Tuning a minibinder against a Paraburkholderia ACT domain-containing protein

The surface covered here is a stretch of beta strand, with a neighbouring helix and loops, on an ACT domain-containing protein from Paraburkholderia. The binder is a 68-residue miniprotein. All structures and binding effects come from computation, not measurement.

Target sequence: MLQSTATPATVAPRGLRSPASSAPSAPVRVPLVTLDVTVPGTSSTTGRRALQAALGKNLRLYVVTIDKRNERITFRVEVISRTLDEVIGALARALDRAILGRAVESVIRQPRDFSLGR

Starting binder: DNYLEFKFNDDGTAYLRIGGKTYYITPKNFKKYIKELEKIAKKLKKEDLDMYFDLEDVLEVLESVYLQ

Computed backbone of the complex, before any changes:
Amino acid sequence: MLQSTATPATVAPRGLRSPASSAPSAPVRVPLVTLDVTVPGTSSTTGRRALQAALGKNLRLYVVTIDKRNERITFRVEVISRTLDEVIGALARALDRAILGRAVESVIRQPRDFSLGR
Amino acid sequence: DNYLEFKFNDDGTAYLRIGGKTYYITPKNFKKYIKELEKIAKKLKKEDLDMYFDLEDVLEVLESVYLQ
Repeated sequence: MLQSTATPATVAPRGLRSPASSAPSAPVRVPLVTLDVTVPGTSSTTGRRALQAALGKNLRLYVVTIDKRNERITFRVEVISRTLDEVIGALARALDRAILGRAVESVIRQPRDFSLGR
Repeated sequence: DNYLEFKFNDDGTAYLRIGGKTYYITPKNFKKYIKELEKIAKKLKKEDLDMYFDLEDVLEVLESVYLQ
């Protein structure tokens, strides 16, 4: 059973298991990378778009901290089907002054609709 | 004006300061705040689009965590 291997605080535990999954697809196991990324700025939209541009699809992210006084916004980033090294490399190339925090790599069953809800 | 500060804690609680008001949010009390925060978001959409998008990002995470 796969539940404990993907316990990095996934924020969408239910609504992303659609009823359509009652016709089971073969389970595919993919890496899941979860990490916190702090970017400079005062706009979560700007930060989100920069992360989306850096990491592409198979990305889910959500804001963890907005600190407009210190101009820092932290996102929790979840990426599937890429390794931790690949994710860190992409962030380092794309983001100039990002601070990378806690990172966890695990293995999960690939969800049908992992991508962002918006 | 910096009226928005947000922190989501590892223990599942959250802190939100917006418009001079502070919300200490837990899984048990989020439901009583959701309508008020949605009203604030509607007002921000007309008055401060950057803060509107910031609040919408906050609400997305809180709804994802607290509403099943």

The binder's first strand pairs with the target's, making backbone hydrogen bonds from binder F6 and F8 to target I66 and V64. Its second helix lies alongside, setting binder V61 against target Y62, and the acidic D54, D57 and E60 among target S44, R48, K68 and R118. Each design mutates the working design, the best so far, and is compared with it.

1. Would E5A+S64T be expected to raise or lower binding? Lower it, most likely. On the binder's first strand, A5 removes a negative charge near target D67 and only grazes target I66, while binder Y3 gains contact with target R69. In the helix, neither serine nor threonine at 64 holds a steady contact. These changes do not explain the drop.

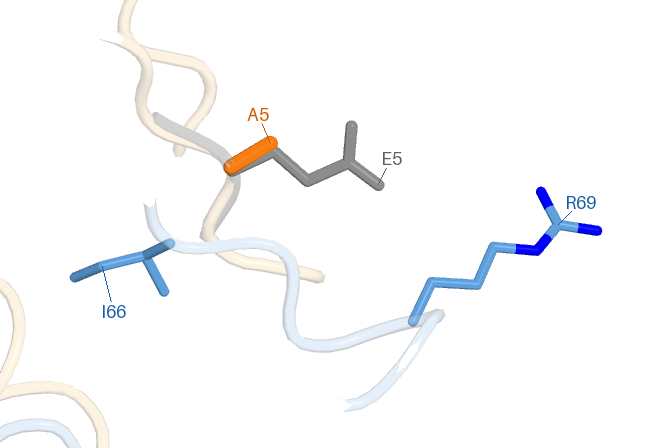
E5A near target I66 and R69, with the old side chain gray, the new one orange and the target's residues blue. Here and below, any dashes link polar atoms that lie close in one sampled model; some don't hold up in repeat predictions, and the text doesn't count them.

2. Is F6L+E56Q harmful or helpful? Very harmful, by prediction. Binder F6 rests on target V63, V64 and I66, whereas E56 in the helix only brushes target R118. The variant cannot be placed with confidence. A smaller leucine may cover that hydrophobic patch poorly, though the two mutations are not separated.

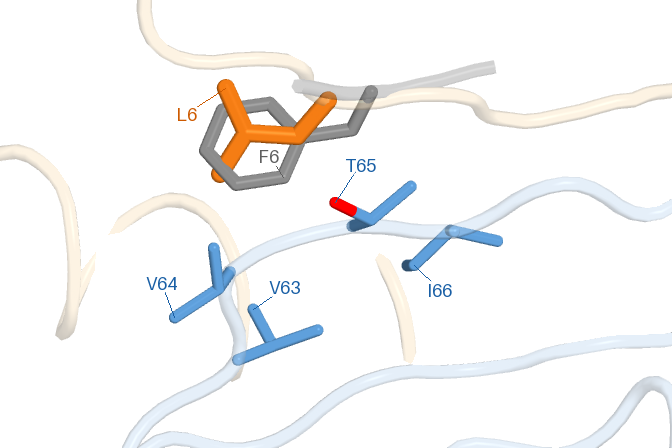
F6L overlaid on the earlier pose, with target V63, V64, T65 and I66.

3. Does S64N damage binding? It doesn't; predicted binding is about the same. Neither small polar side chain keeps steady contact with the target from this helix position, so there seems little to gain or lose.

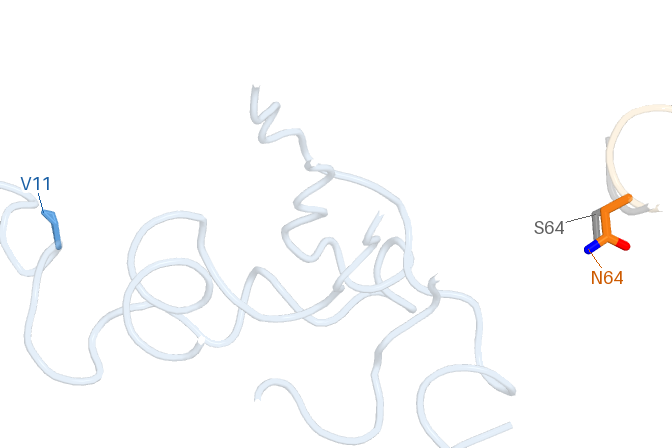
S64N with target V11.

4. Should E5D strengthen or weaken binding? Neither; the prediction hardly moves. The shorter acid still sits near the like charge of target D67. It adds a hydrogen bond to the backbone of target K68, while binder E60 loses its hold on target R118, and the two effects may cancel.

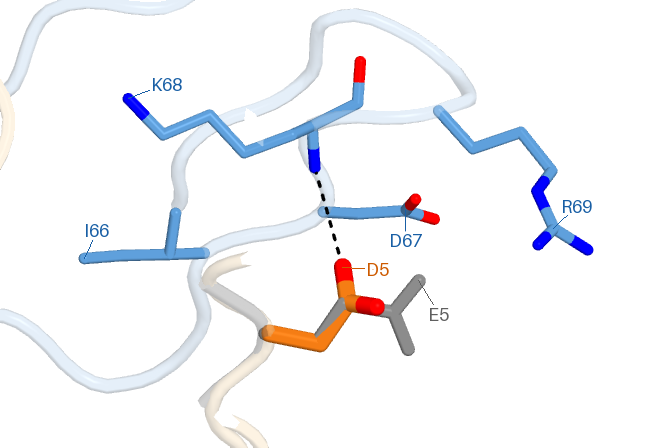
E5D beside target I66, D67, K68 and R69.

5. Does E60D help or hurt? Neither, in the model. Binder E60 lies against target R118 and forms a salt bridge with it, and the shorter aspartate loses both interactions. That bridge therefore seems to contribute little.

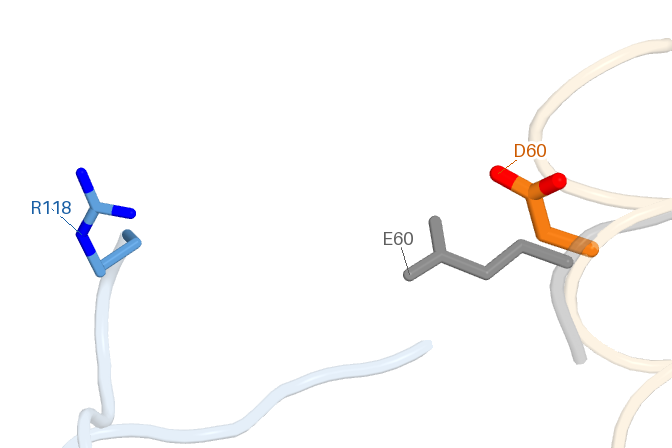
E60D with target R118.

6. Is V61Y damaging? It is; predicted binding suffers. Binder V61 sits against target Y62, and with tyrosine in its place no reliable pose emerges. The ring may be too large for the space between the binder's helix and the target's strand.

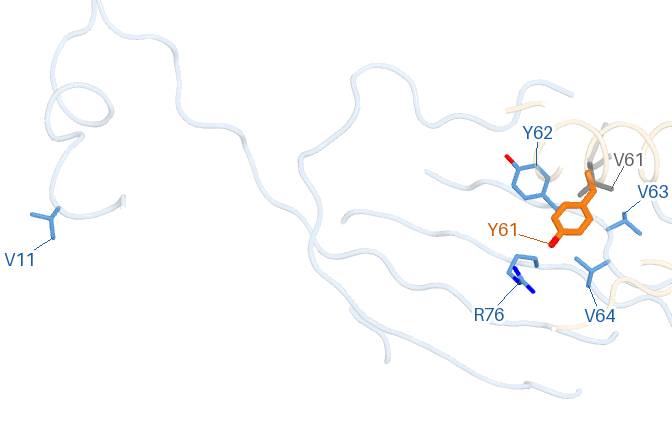
V61Y among target V11, Y62, V63, V64 and R76.

7. Which way would F8L+V61T be expected to move binding? Up, by a large margin. Binder L8 keeps the backbone hydrogen bond to target V64 and now packs against that residue too. T61, about the size of valine, stays on target Y62, reaches V63 and hydrogen-bonds to its backbone. Binder D10 loses a salt bridge to target R76. A closer fit along the strand plausibly explains the gain, though neither mutation can take sole credit. This becomes the working design.

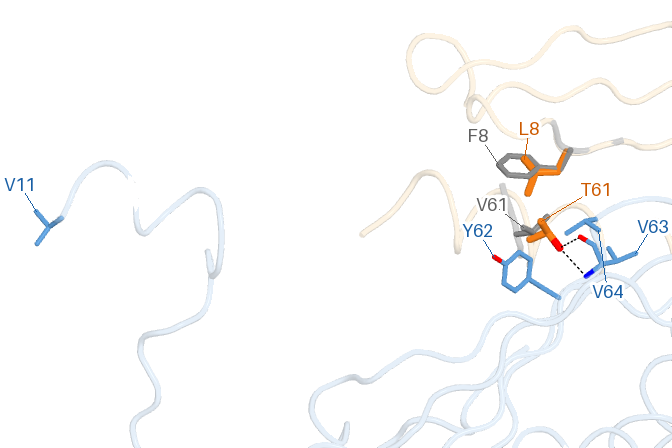
V61T and F8L with target V11, Y62, V63 and V64.

8. Is E5L+T61H helpful or harmful? Strongly harmful, the model suggests. Binder L5 settles against target D67. H61 keeps the contact with target Y62 and the hydrogen bond to the V63 backbone, but no longer packs on V63. Binder D57 and E60 also lose contacts with target S44 and R118, hinting that the bulkier histidine displaces the helix.

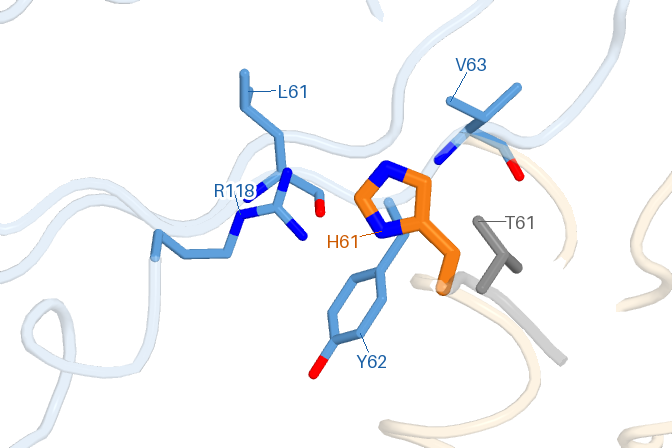
T61H with target L61, Y62, V63 and R118.

9. Does K7D+T61Q impair binding? It does; predicted binding falls sharply, and the pose becomes uncertain. Binder K7 only skims target V64 and T65, whereas T61 fits closely against target Y62 and V63. Glutamine may be too long, consistent with the other large residues at 61, but the charge reversal at 7 could also matter.

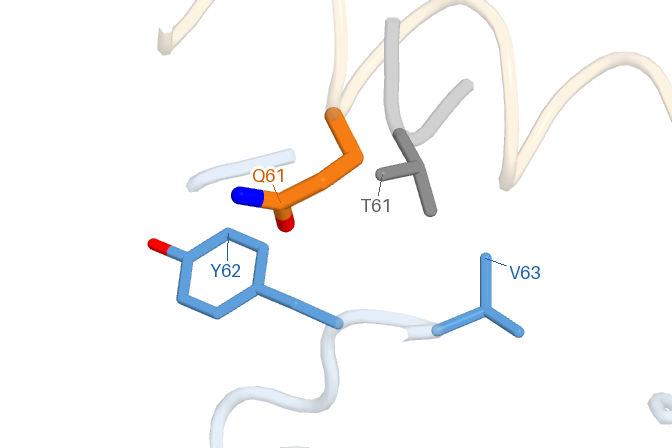
T61Q beside target Y62 and V63.

10. Would E60Y be expected to raise or lower binding? Raise it, most likely. In the working design, binder E60 touches target R118 without a salt bridge. Tyrosine keeps that contact and adds target Y62. A broad ring can lie against both an arginine and another aromatic, which probably serves better here than a charge. Y60 joins the working design.

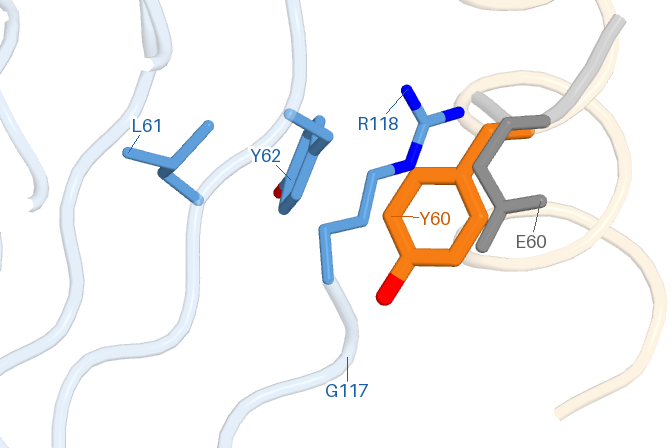
E60Y with target L61, Y62, G117 and R118.

11. Does F6Y+S64G hurt or help? It hurts badly, by prediction. Binder Y6 keeps the phenylalanine's contacts, adds target T65 and hydrogen-bonds to the backbone of target V63, while binder M51 meets target K68. G64 gives up a faint touch on target R60. The contacts alone do not account for the loss; burying a hydroxyl may be costly, or glycine may loosen the helix.

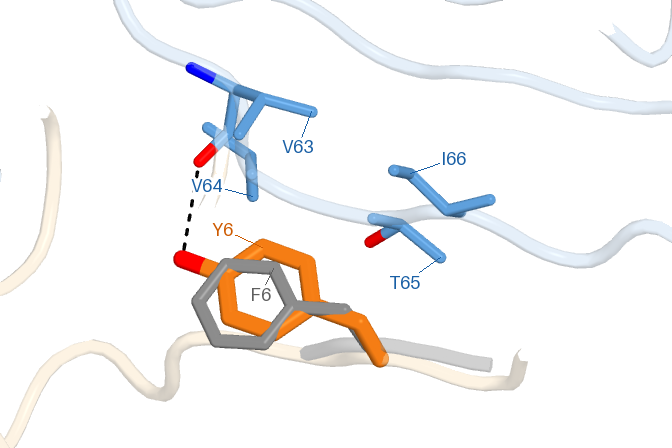
F6Y with target V63, V64, T65 and I66, the earlier binder overlaid on the new pose.

12. Is binding damaged by K7L+D57R? It is, severely in the model, which finds no dependable pose. Binder K7 has little contact to lose, but D57 hydrogen-bonds to target S44 and forms salt bridges with target R48 and R118. An arginine would face two positive charges, making repulsion the likelier cause.

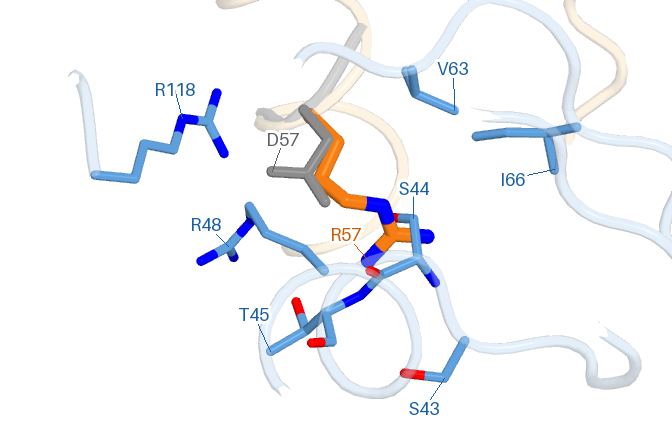
D57R overlaid on the earlier pose, near target S44, R48 and R118.

13. Should E5F+S64H strengthen or weaken binding? Strengthen it, according to the prediction. Binder F5 lies against target D67, and H64 reaches target R60 and Y62, where serine scarcely touched R60. Binder L4 gains a backbone hydrogen bond to target K68, extending the strand pairing, and binder M51 and D57 add contacts, although F6 stops packing on target I66. The two rings probably help by covering more surface, in unknown shares. Both enter the working design.

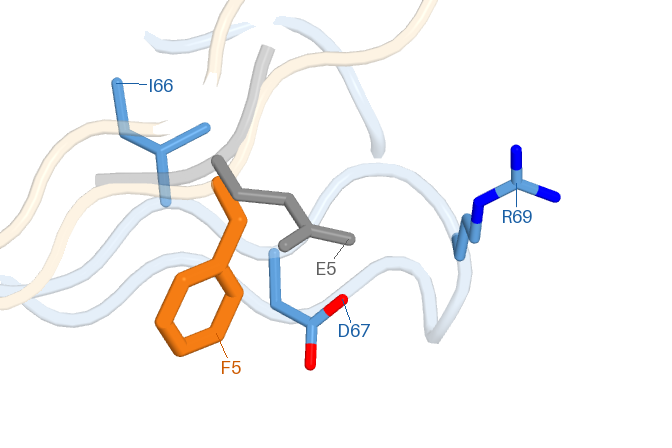
E5F beside target I66, D67 and R69.

14. Is F6I+V65I harmful or helpful? Very harmful, the model indicates. Binder I6 keeps the backbone bond to target I66, but its side chain rests on target T65 and I66 instead of V63 and V64. In the helix, I65 loses a faint contact with target Y62, and H64 comes off target R60. Once more, the phenylalanine's fit at 6 may be what is missing.

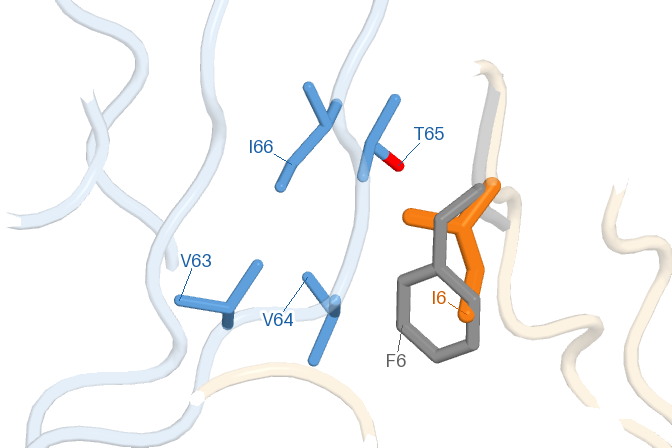
F6I with target V63, V64, T65 and I66.

15. Does D57Y+H64I damage binding? It does; predicted binding declines. Binder Y57 packs against target R48, Y62, V63 and F75 and hydrogen-bonds to the backbone of target L61, but gives up both salt bridges and the hydrogen bond to target S44. Binder I64 keeps only target R60, and binder Y60 also leaves target Y62. The added packing apparently cannot repay these losses.

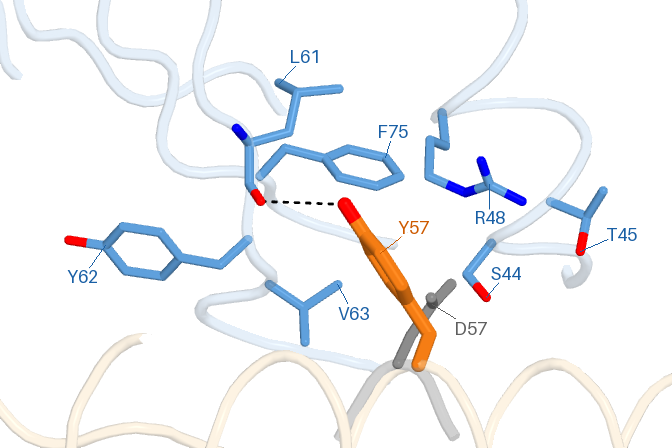
D57Y among target S44, R48, L61, Y62, V63 and F75.

16. Would V65A be expected to raise or lower binding? Neither; it would likely stay about level. Binder V65 only grazes target Y62, and alanine makes no steady contact. A few contacts shift elsewhere, but this position appears peripheral.

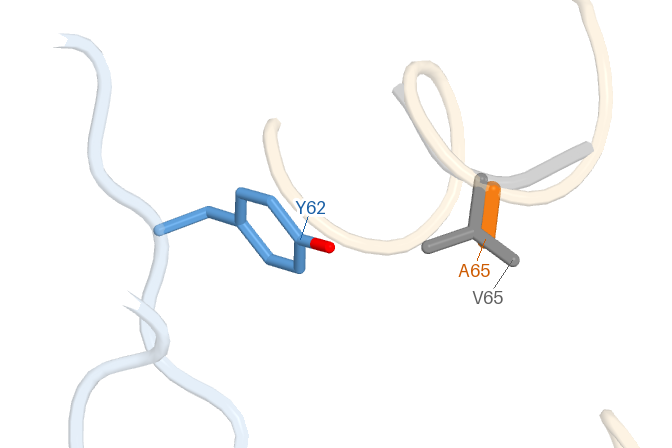
V65A with target Y62.

17. Does H64F help or hurt? Neither, by prediction. Phenylalanine lies on target R60 and Y62 just as histidine does, suggesting that a flat ring matters more here than histidine's polar nitrogens. The working design keeps H64.

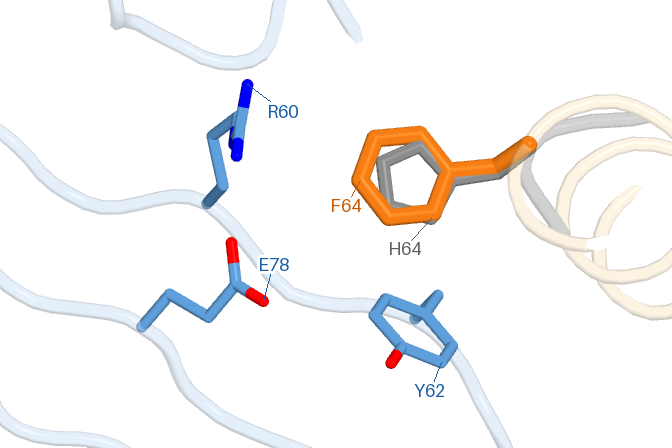
H64F with target R60, Y62 and E78.

18. Is D54F+V65Y damaging? It is; predicted binding drops steeply. Binder D54 hydrogen-bonds to the side chain and backbone of target S44 and forms a salt bridge with target K68. F54 trades these for packing on target T42, I66, K68 and I73, while binder F6 and T61 stop packing on target V63. Y65 makes no steady contact, so the lost polar anchor is the more plausible cause.

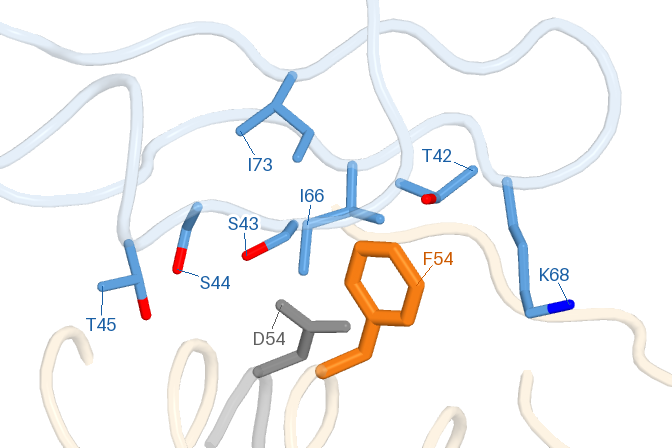
D54F among target T42, S44, I66, K68 and I73.

The best design overall is design 13, carrying E5F+F8L+E60Y+V61T+S64H. It is predicted to bind far better than the starting binder, with a confidently modelled interface.

Final binder: DNYLFFKLNDDGTAYLRIGGKTYYITPKNFKKYIKELEKIAKKLKKEDLDMYFDLEDVLYTLEHVYLQ

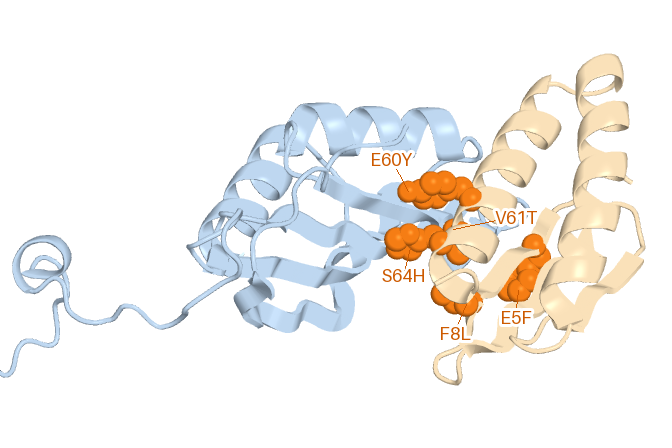
The final complex, with the target pale blue, the binder pale orange and the side chains that differ from the start as orange spheres.

The predictions favor a binder that pairs with the target's strand, with binder residues 4, 6 and 8 bonding to the backbone of target K68, I66 and V64. Along that strand they favor phenylalanine at 6 over target V63 and V64, and leucine at 8 and phenylalanine at 5 each arrive in a winning pair. In the binder's helix, they favor aspartates at 54 and 57 facing target S44, R48, K68 and R118, and a compact residue at 61, with threonine able to bond to the backbone of target V63. Rings suit the area around target Y62: tyrosine at binder 60 toward target R118, and histidine or phenylalanine at binder 64 toward target R60.

They disfavor bulk at binder 61, replacing F6, and exchanging either aspartate for an aromatic or, at 57, a positive charge, though most of that evidence comes from paired mutations. Extra contacts alone are a poor guide, especially when they come at the cost of those polar anchors.